Student: The target is a bacterial toxin 33 domain-containing protein from the Terrabacteria group, with this sequence: MCQAPSEGPSGRNPAQDKLLTKGDIKKLENAGFDVHELKGGKNASKFDLYKDREGNIYVKPKGGRGEGDPLGININDI

The starting binder is a nanobody: EVQLVESGGGLVQPGGSLTLSCAASGFTFSDAAFAWYRQAPGKKRELVAGISTSGSAYYMDSVKGRFTISRDNAKNSVYLQMNSLRAEDTAVYYCATNYRAGGPRESVWGQGTLVTVSS

Predicted complex (target, then binder):
Amino acid sequence: MCQAPSEGPSGRNPAQDKLLTKGDIKKLENAGFDVHELKGGKNASKFDLYKDREGNIYVKPKGGRGEGDPLGININDI
Amino acid sequence: EVQLVESGGGLVQPGGSLTLSCAASGFTFSDAAFAWYRQAPGKKRELVAGISTSGSAYYMDSVKGRFTISRDNAKNSVYLQMNSLRAEDTAVYYCATNYRAGGPRESVWGQGTLVTVSS
């Protein structure tokens, strides 16, 4: 299927982002990061961490709608 | 073209301070999140700190309380203030972003700036 004309964006489709797996969360914790802080600290209960197909990490409201707020990092670089 | 250029690295004594800068160009700065990574010789590159588009900062445990990441949207720049430096902080420091220009987000890295913490 050609990506250019009519099917989803040529790169990332936010609707296809996936929750970080338990293994992904462990990578972040082993690298010394607090997942609660990454989710926004005080408001962490309202958000989850997602990744796109390429591994870029976003903070999204629970339910995963929208583009999310990128953290500027890729799980494969951790 | 999207570019990141680091500066501010140098030689500093243990306990000293240094400010790294990352100048960004070729995209709308306020739309991007940024991170600092570092790599010491013979070691795996590690994420040090990051700052979201909303300005929320996060840090690896070993630098919390010593390093501060910030951004200045008027200057299209990201900064890493490093205080209480230790020999273990010696590394090449890289600024990075995952910028999107109408397609998938692209990983963009600067060329790096060397920080040496030594007597």

Tutor: All the structures and binding outcomes here are computed predictions, not measurements.

Student: Which way does affinity move with T53->Y in the binder?

Tutor: Downward, in the prediction. T53, in the CDR2 loop, hydrogen-bonds to target D69 and rests against target P70. With tyrosine, no reliable binding pose emerges, perhaps because the ring is too large for that spot.

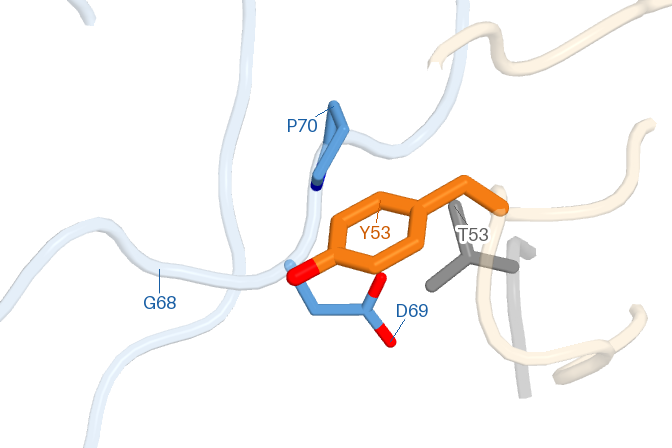
T53->Y near target D69 and P70, with the old side chain gray, the new one orange and target residues blue. Only one of the repeated predictions is pictured each time, with dashes for its possible hydrogen bonds; a bond that most other predictions lack is treated as absent in the text.

Student: With Y58->R and R105->K, does the binder become less sticky?

Tutor: Yes, it is predicted to be far less sticky. Binder Y58, in CDR2, lies against target F33, L38, L71 and I73 and hydrogen-bonds to the L71 backbone. Binder R105, in CDR3, only grazes the target. The variant has no dependable placement. Arginine probably suits that greasy patch poorly, though either swap could contribute.

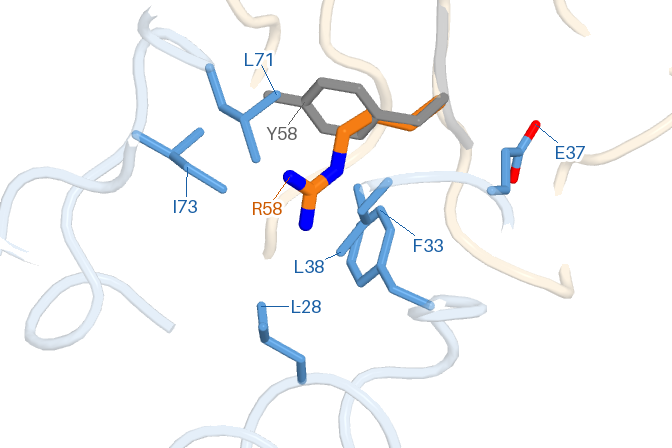
Y58->R overlaid on the earlier pose, among target F33, L38, L71 and I73.

Student: Would you keep R100->K or drop it?

Tutor: Drop it; predicted binding suffers badly. R100, in CDR3, merely brushes target R12, and lysine preserves the charge, yet the pose becomes uncertain. The contacts don't explain so large a loss.

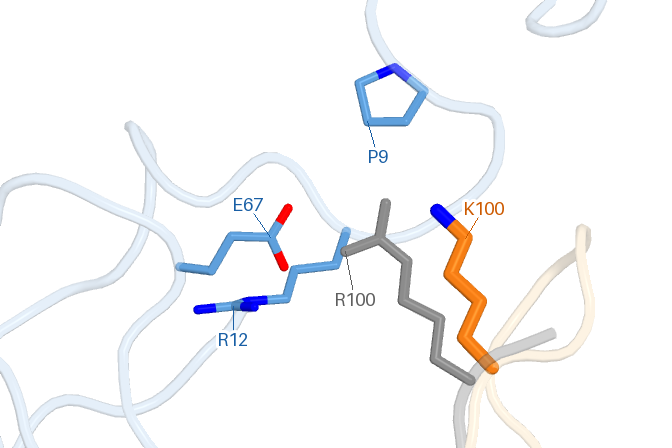
R100->K overlaid on the earlier pose, near target P9, R12 and E67.

Student: Is binding lower or higher after Y58->V and R105->W?

Tutor: Much lower, as modelled, with no settled pose. Valine is hydrophobic, but it probably cannot span the patch that tyrosine covers, and it has no hydroxyl. The bulky tryptophan may also interfere.

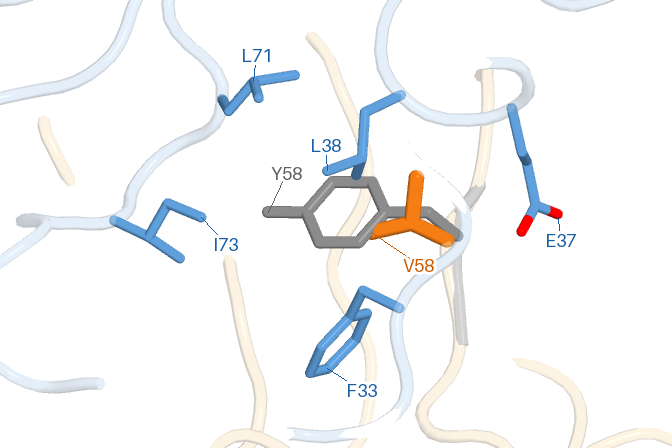
Y58->V overlaid on the earlier pose, facing target F33, L38, L71 and I73.

Student: How does A57->P with R105->K rank against the reference, our best design so far?

Tutor: Far below it in predicted binding, so the starting design remains the reference. A57, in CDR2, makes no consistent contact, while R105 skims E54, N56 and the target's own Y58. The variant cannot be placed reliably. Proline might distort CDR2, but this step doesn't separate the swaps.

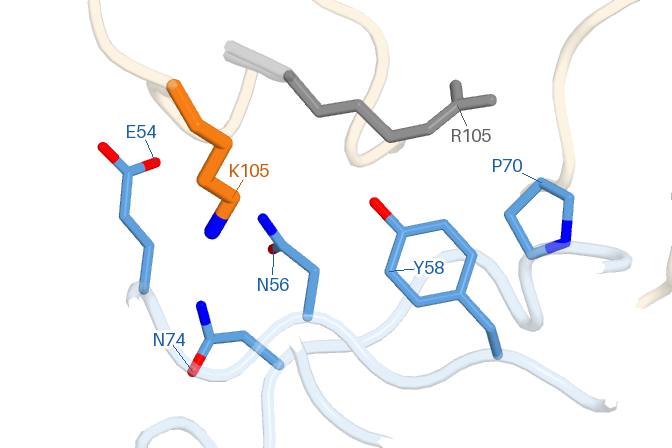
R105->K overlaid on the earlier pose, beside target E54, N56 and Y58.

Student: Where does affinity go with the binder's Y58->F alone?

Tutor: Downward, by the prediction. Phenylalanine keeps the ring but lacks the hydroxyl, and the pose becomes doubtful. That suggests the hydrogen bond to the backbone of target L71 matters alongside the packing.

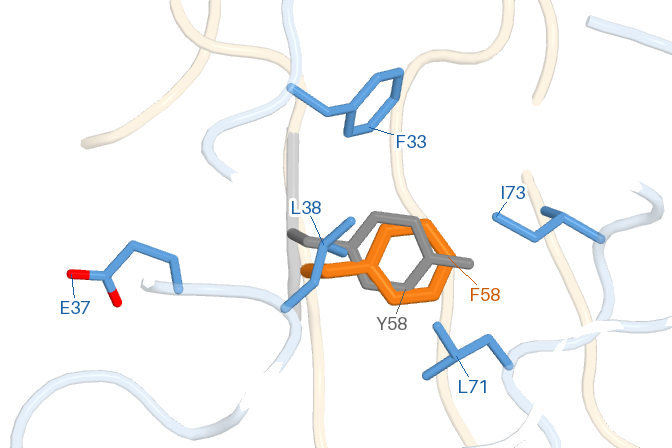
Y58->F among target F33, L38, L71 and I73.

Student: Do Y58->M and Y59->L make the binder less sticky?

Tutor: Yes, much less, as computed, and no clear pose remains. Methionine offers the target's hydrophobic patch neither a flat ring nor a hydroxyl. Its CDR2 neighbour Y59 only brushes target G32, F33 and E37, so position 58 is the likelier cause.

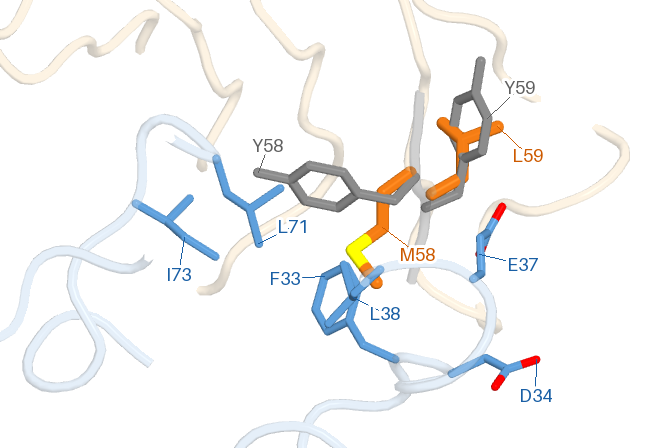
Y58->M and Y59->L overlaid on the earlier pose, near target F33, E37 and L71.

Student: Would you keep or drop P104->A with R105->Y?

Tutor: Drop the pair; modelled binding suffers. In CDR3, P104 lightly touches target S10 and E54, and R105 is similarly peripheral. The variant has no trustworthy pose, and such faint contacts don't reveal why.

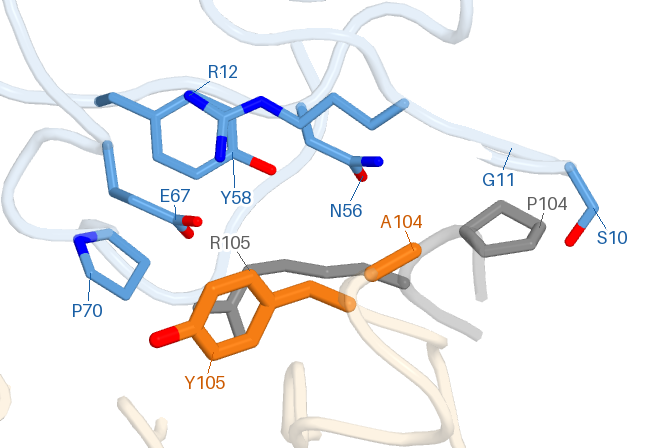
P104->A and R105->Y overlaid on the earlier pose, near target S10, R12, N56 and Y58.

Student: Is binding lower or higher after N98->T?

Tutor: Higher, in the prediction, and this becomes the reference. In CDR3, N98 hydrogen-bonds to target N56. Threonine instead bonds to the backbone of target G72 and nestles against G72 and I73, plausibly helped by its methyl group. Elsewhere, binder R105 gains a backbone hydrogen bond to target N56, and framework W109 meets target D77.

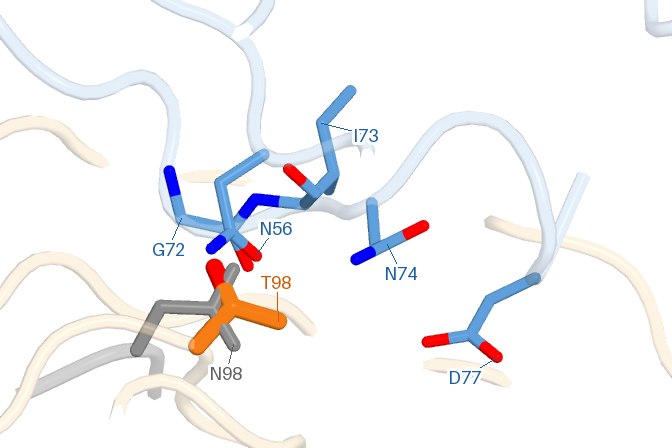
N98->T beside target N56, G72 and I73.

Student: How should A33->Y with I51->L be ranked?

Tutor: Far below the reference in computed binding. A33, in CDR1, sits against target P70 and L71, while I51, in CDR2, hardly reaches L71. No convincing pose survives. Tyrosine probably overfills the space, although the leucine may share the blame.

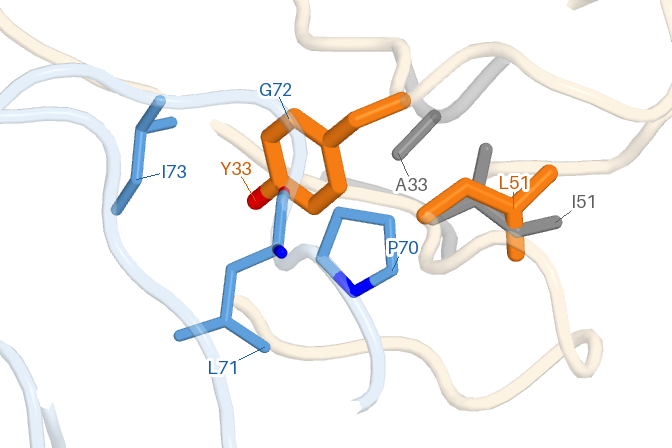
A33->Y and I51->L overlaid on the earlier pose, by target P70 and L71.

Student: Which way does affinity move with T53->S and T98->Q?

Tutor: Upward, as predicted, and both swaps carry forward. Serine retains threonine's contacts with target D69 and P70. Glutamine hydrogen-bonds to the backbone of target I73 as well as G72, and lies against both and N56. Its longer reach and amide group may explain the gain, but neither swap is tested alone.

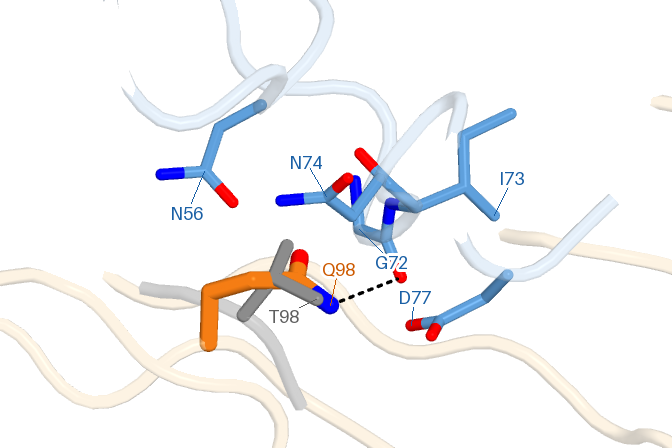
T98->Q beside target N56, G72 and I73.

Student: With S52->F and Y58->F, is the binder less sticky?

Tutor: Yes, it is expected to be far less sticky, and its placement is unresolved. S52, in CDR2, hydrogen-bonds to target D69, so the pair removes two bonding hydroxyls. Y58->F is already unfavorable alone, and a ring at 52 may add crowding.

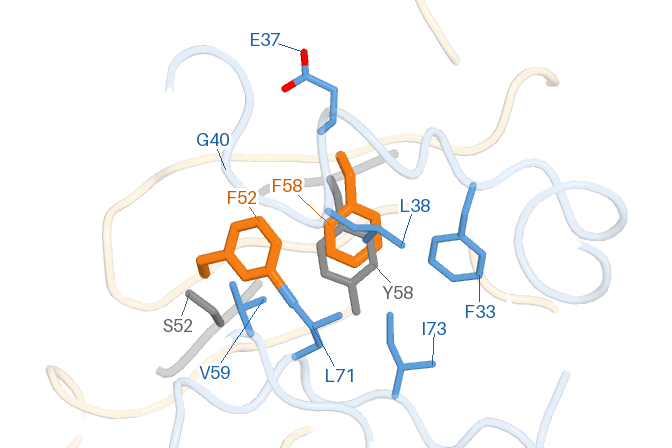
S52->F and Y58->F near target F33, L38, V59 and L71.

Student: Would you keep Y58->L with S107->A?

Tutor: Drop it; predicted binding falls steeply, leaving no credible pose. Leucine cannot reproduce tyrosine's bond to target L71, and alanine cannot make the hydrogen bond from S107, in CDR3, to target D77. Either loss could matter.

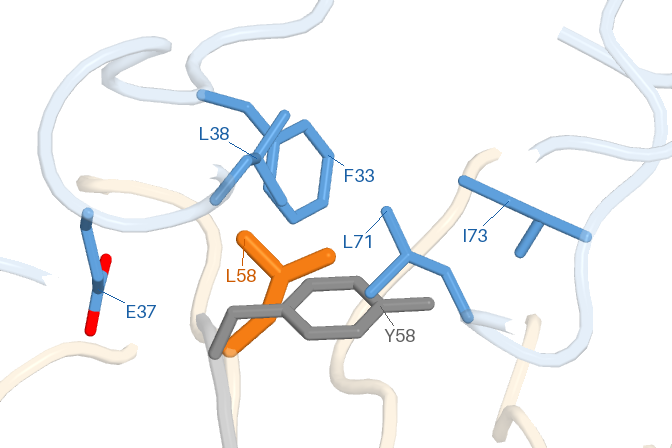
Y58->L overlaid on the earlier pose, among target F33, L38, L71 and I73.

Student: Is binding lower or higher after S52->K and Y59->L?

Tutor: Higher, as modelled, and both join the reference. Lysine replaces serine's hydrogen bond to target D69 with a salt bridge and leans on target L71, though binder S53 and S54 lose hydrogen bonds to D69. L59 stays as marginal as the tyrosine was. Lysine's charge and length seem the likelier benefit, but this step cannot isolate them.

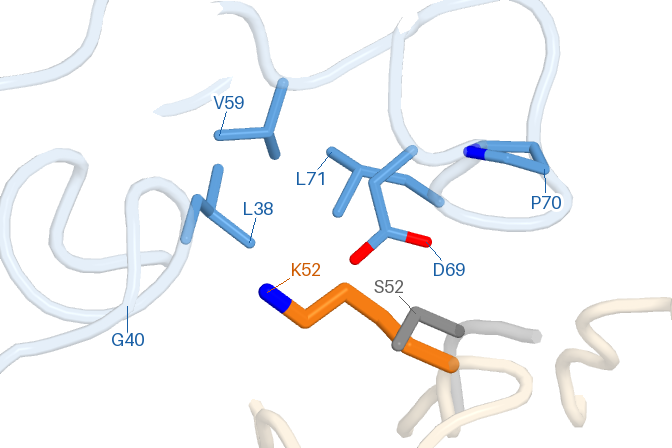
S52->K near target L38, V59, D69 and L71.

Student: Where does A33->G with P104->A rank?

Tutor: Above the reference in predicted binding, so both are kept. Glycine eases away from target P70 and L71. Position 104 gives up its packing against target E54 and now skims S10, G11 and R12. Meanwhile, binder K52 trades its salt bridge for a hydrogen bond to the backbone of target L38 and packing against V59 and D69, and binder S107 loses its bond to target D77. The smaller residues may let the loops settle differently, with neither earning sole credit.

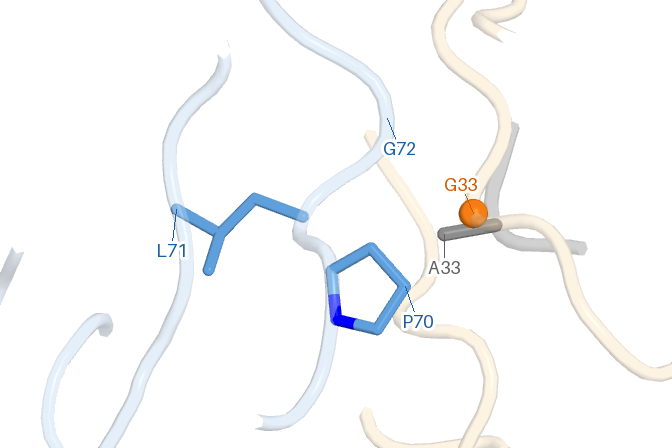
A33->G beside target P70, L71 and G72.

Student: Which direction does affinity take with A57->N and R105->L?

Tutor: Sharply downward, in the prediction. Binder A57 just grazes target E37. R105 now rests on target Y58 and P70, despite the like charge of target R12 nearby. Leucine would remove that repulsion, yet the variant finds no reliable pose. Arginine's packing may matter more, or asparagine may fit poorly at 57.

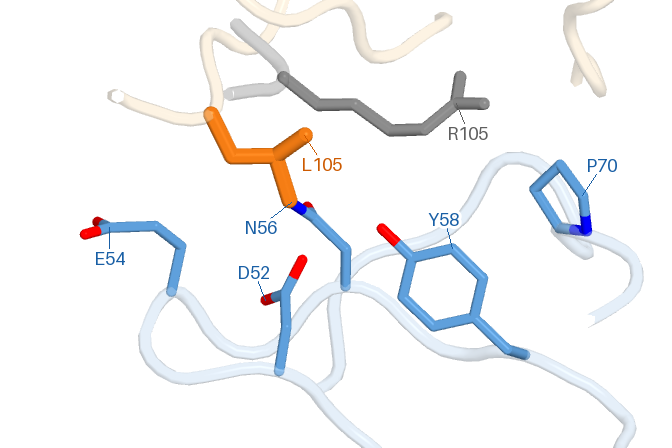
R105->L overlaid on the earlier pose, near target E54, Y58 and P70.

Student: Which design ranks best overall?

Tutor: The one carrying A33->G, S52->K, T53->S, Y59->L, N98->Q and P104->A, which is predicted to bind far better than the start. Its sequence is: EVQLVESGGGLVQPGGSLTLSCAASGFTFSDAGFAWYRQAPGKKRELVAGIKSSGSAYLMDSVKGRFTISRDNAKNSVYLQMNSLRAEDTAVYYCATQYRAGGARESVWGQGTLVTVSS

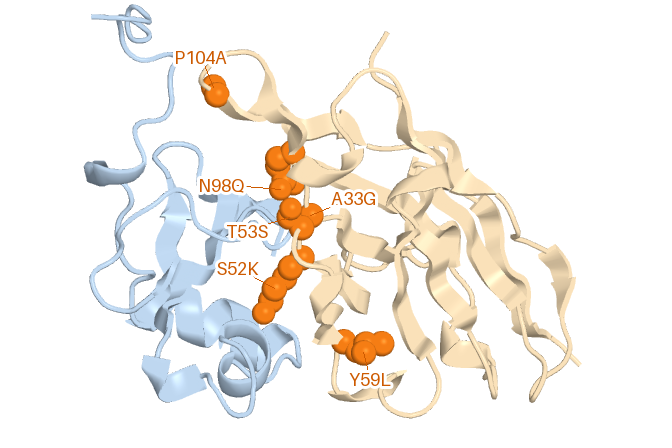
The whole final complex, with the target pale blue, the binder pale orange and side chains that differ from the start as orange spheres.

Student: What does this target want from a binder?

Tutor: The predictions favor hydrophobic cover for target F33, L38, L71 and I73, combined with hydrogen bonds to exposed backbone. Tyrosine at binder position 58 supplies both, and framework L47 and M60 extend the cover. The best design also reaches the target backbone with glutamine at 98 and lysine at 52, while small serines at 53 and 54 sit by target D69. Around these, binder K64, R45 and R100 form salt bridges with target E37, D77 and E67, respectively.

On the binder, the predictions also favor keeping 33 and 53 small and retaining arginine at 100. They argue against replacing Y58, even with phenylalanine. Every variant altering A57 or R105 also ranks lower, though always with two swaps at once, so the case for leaving those alone is less certain.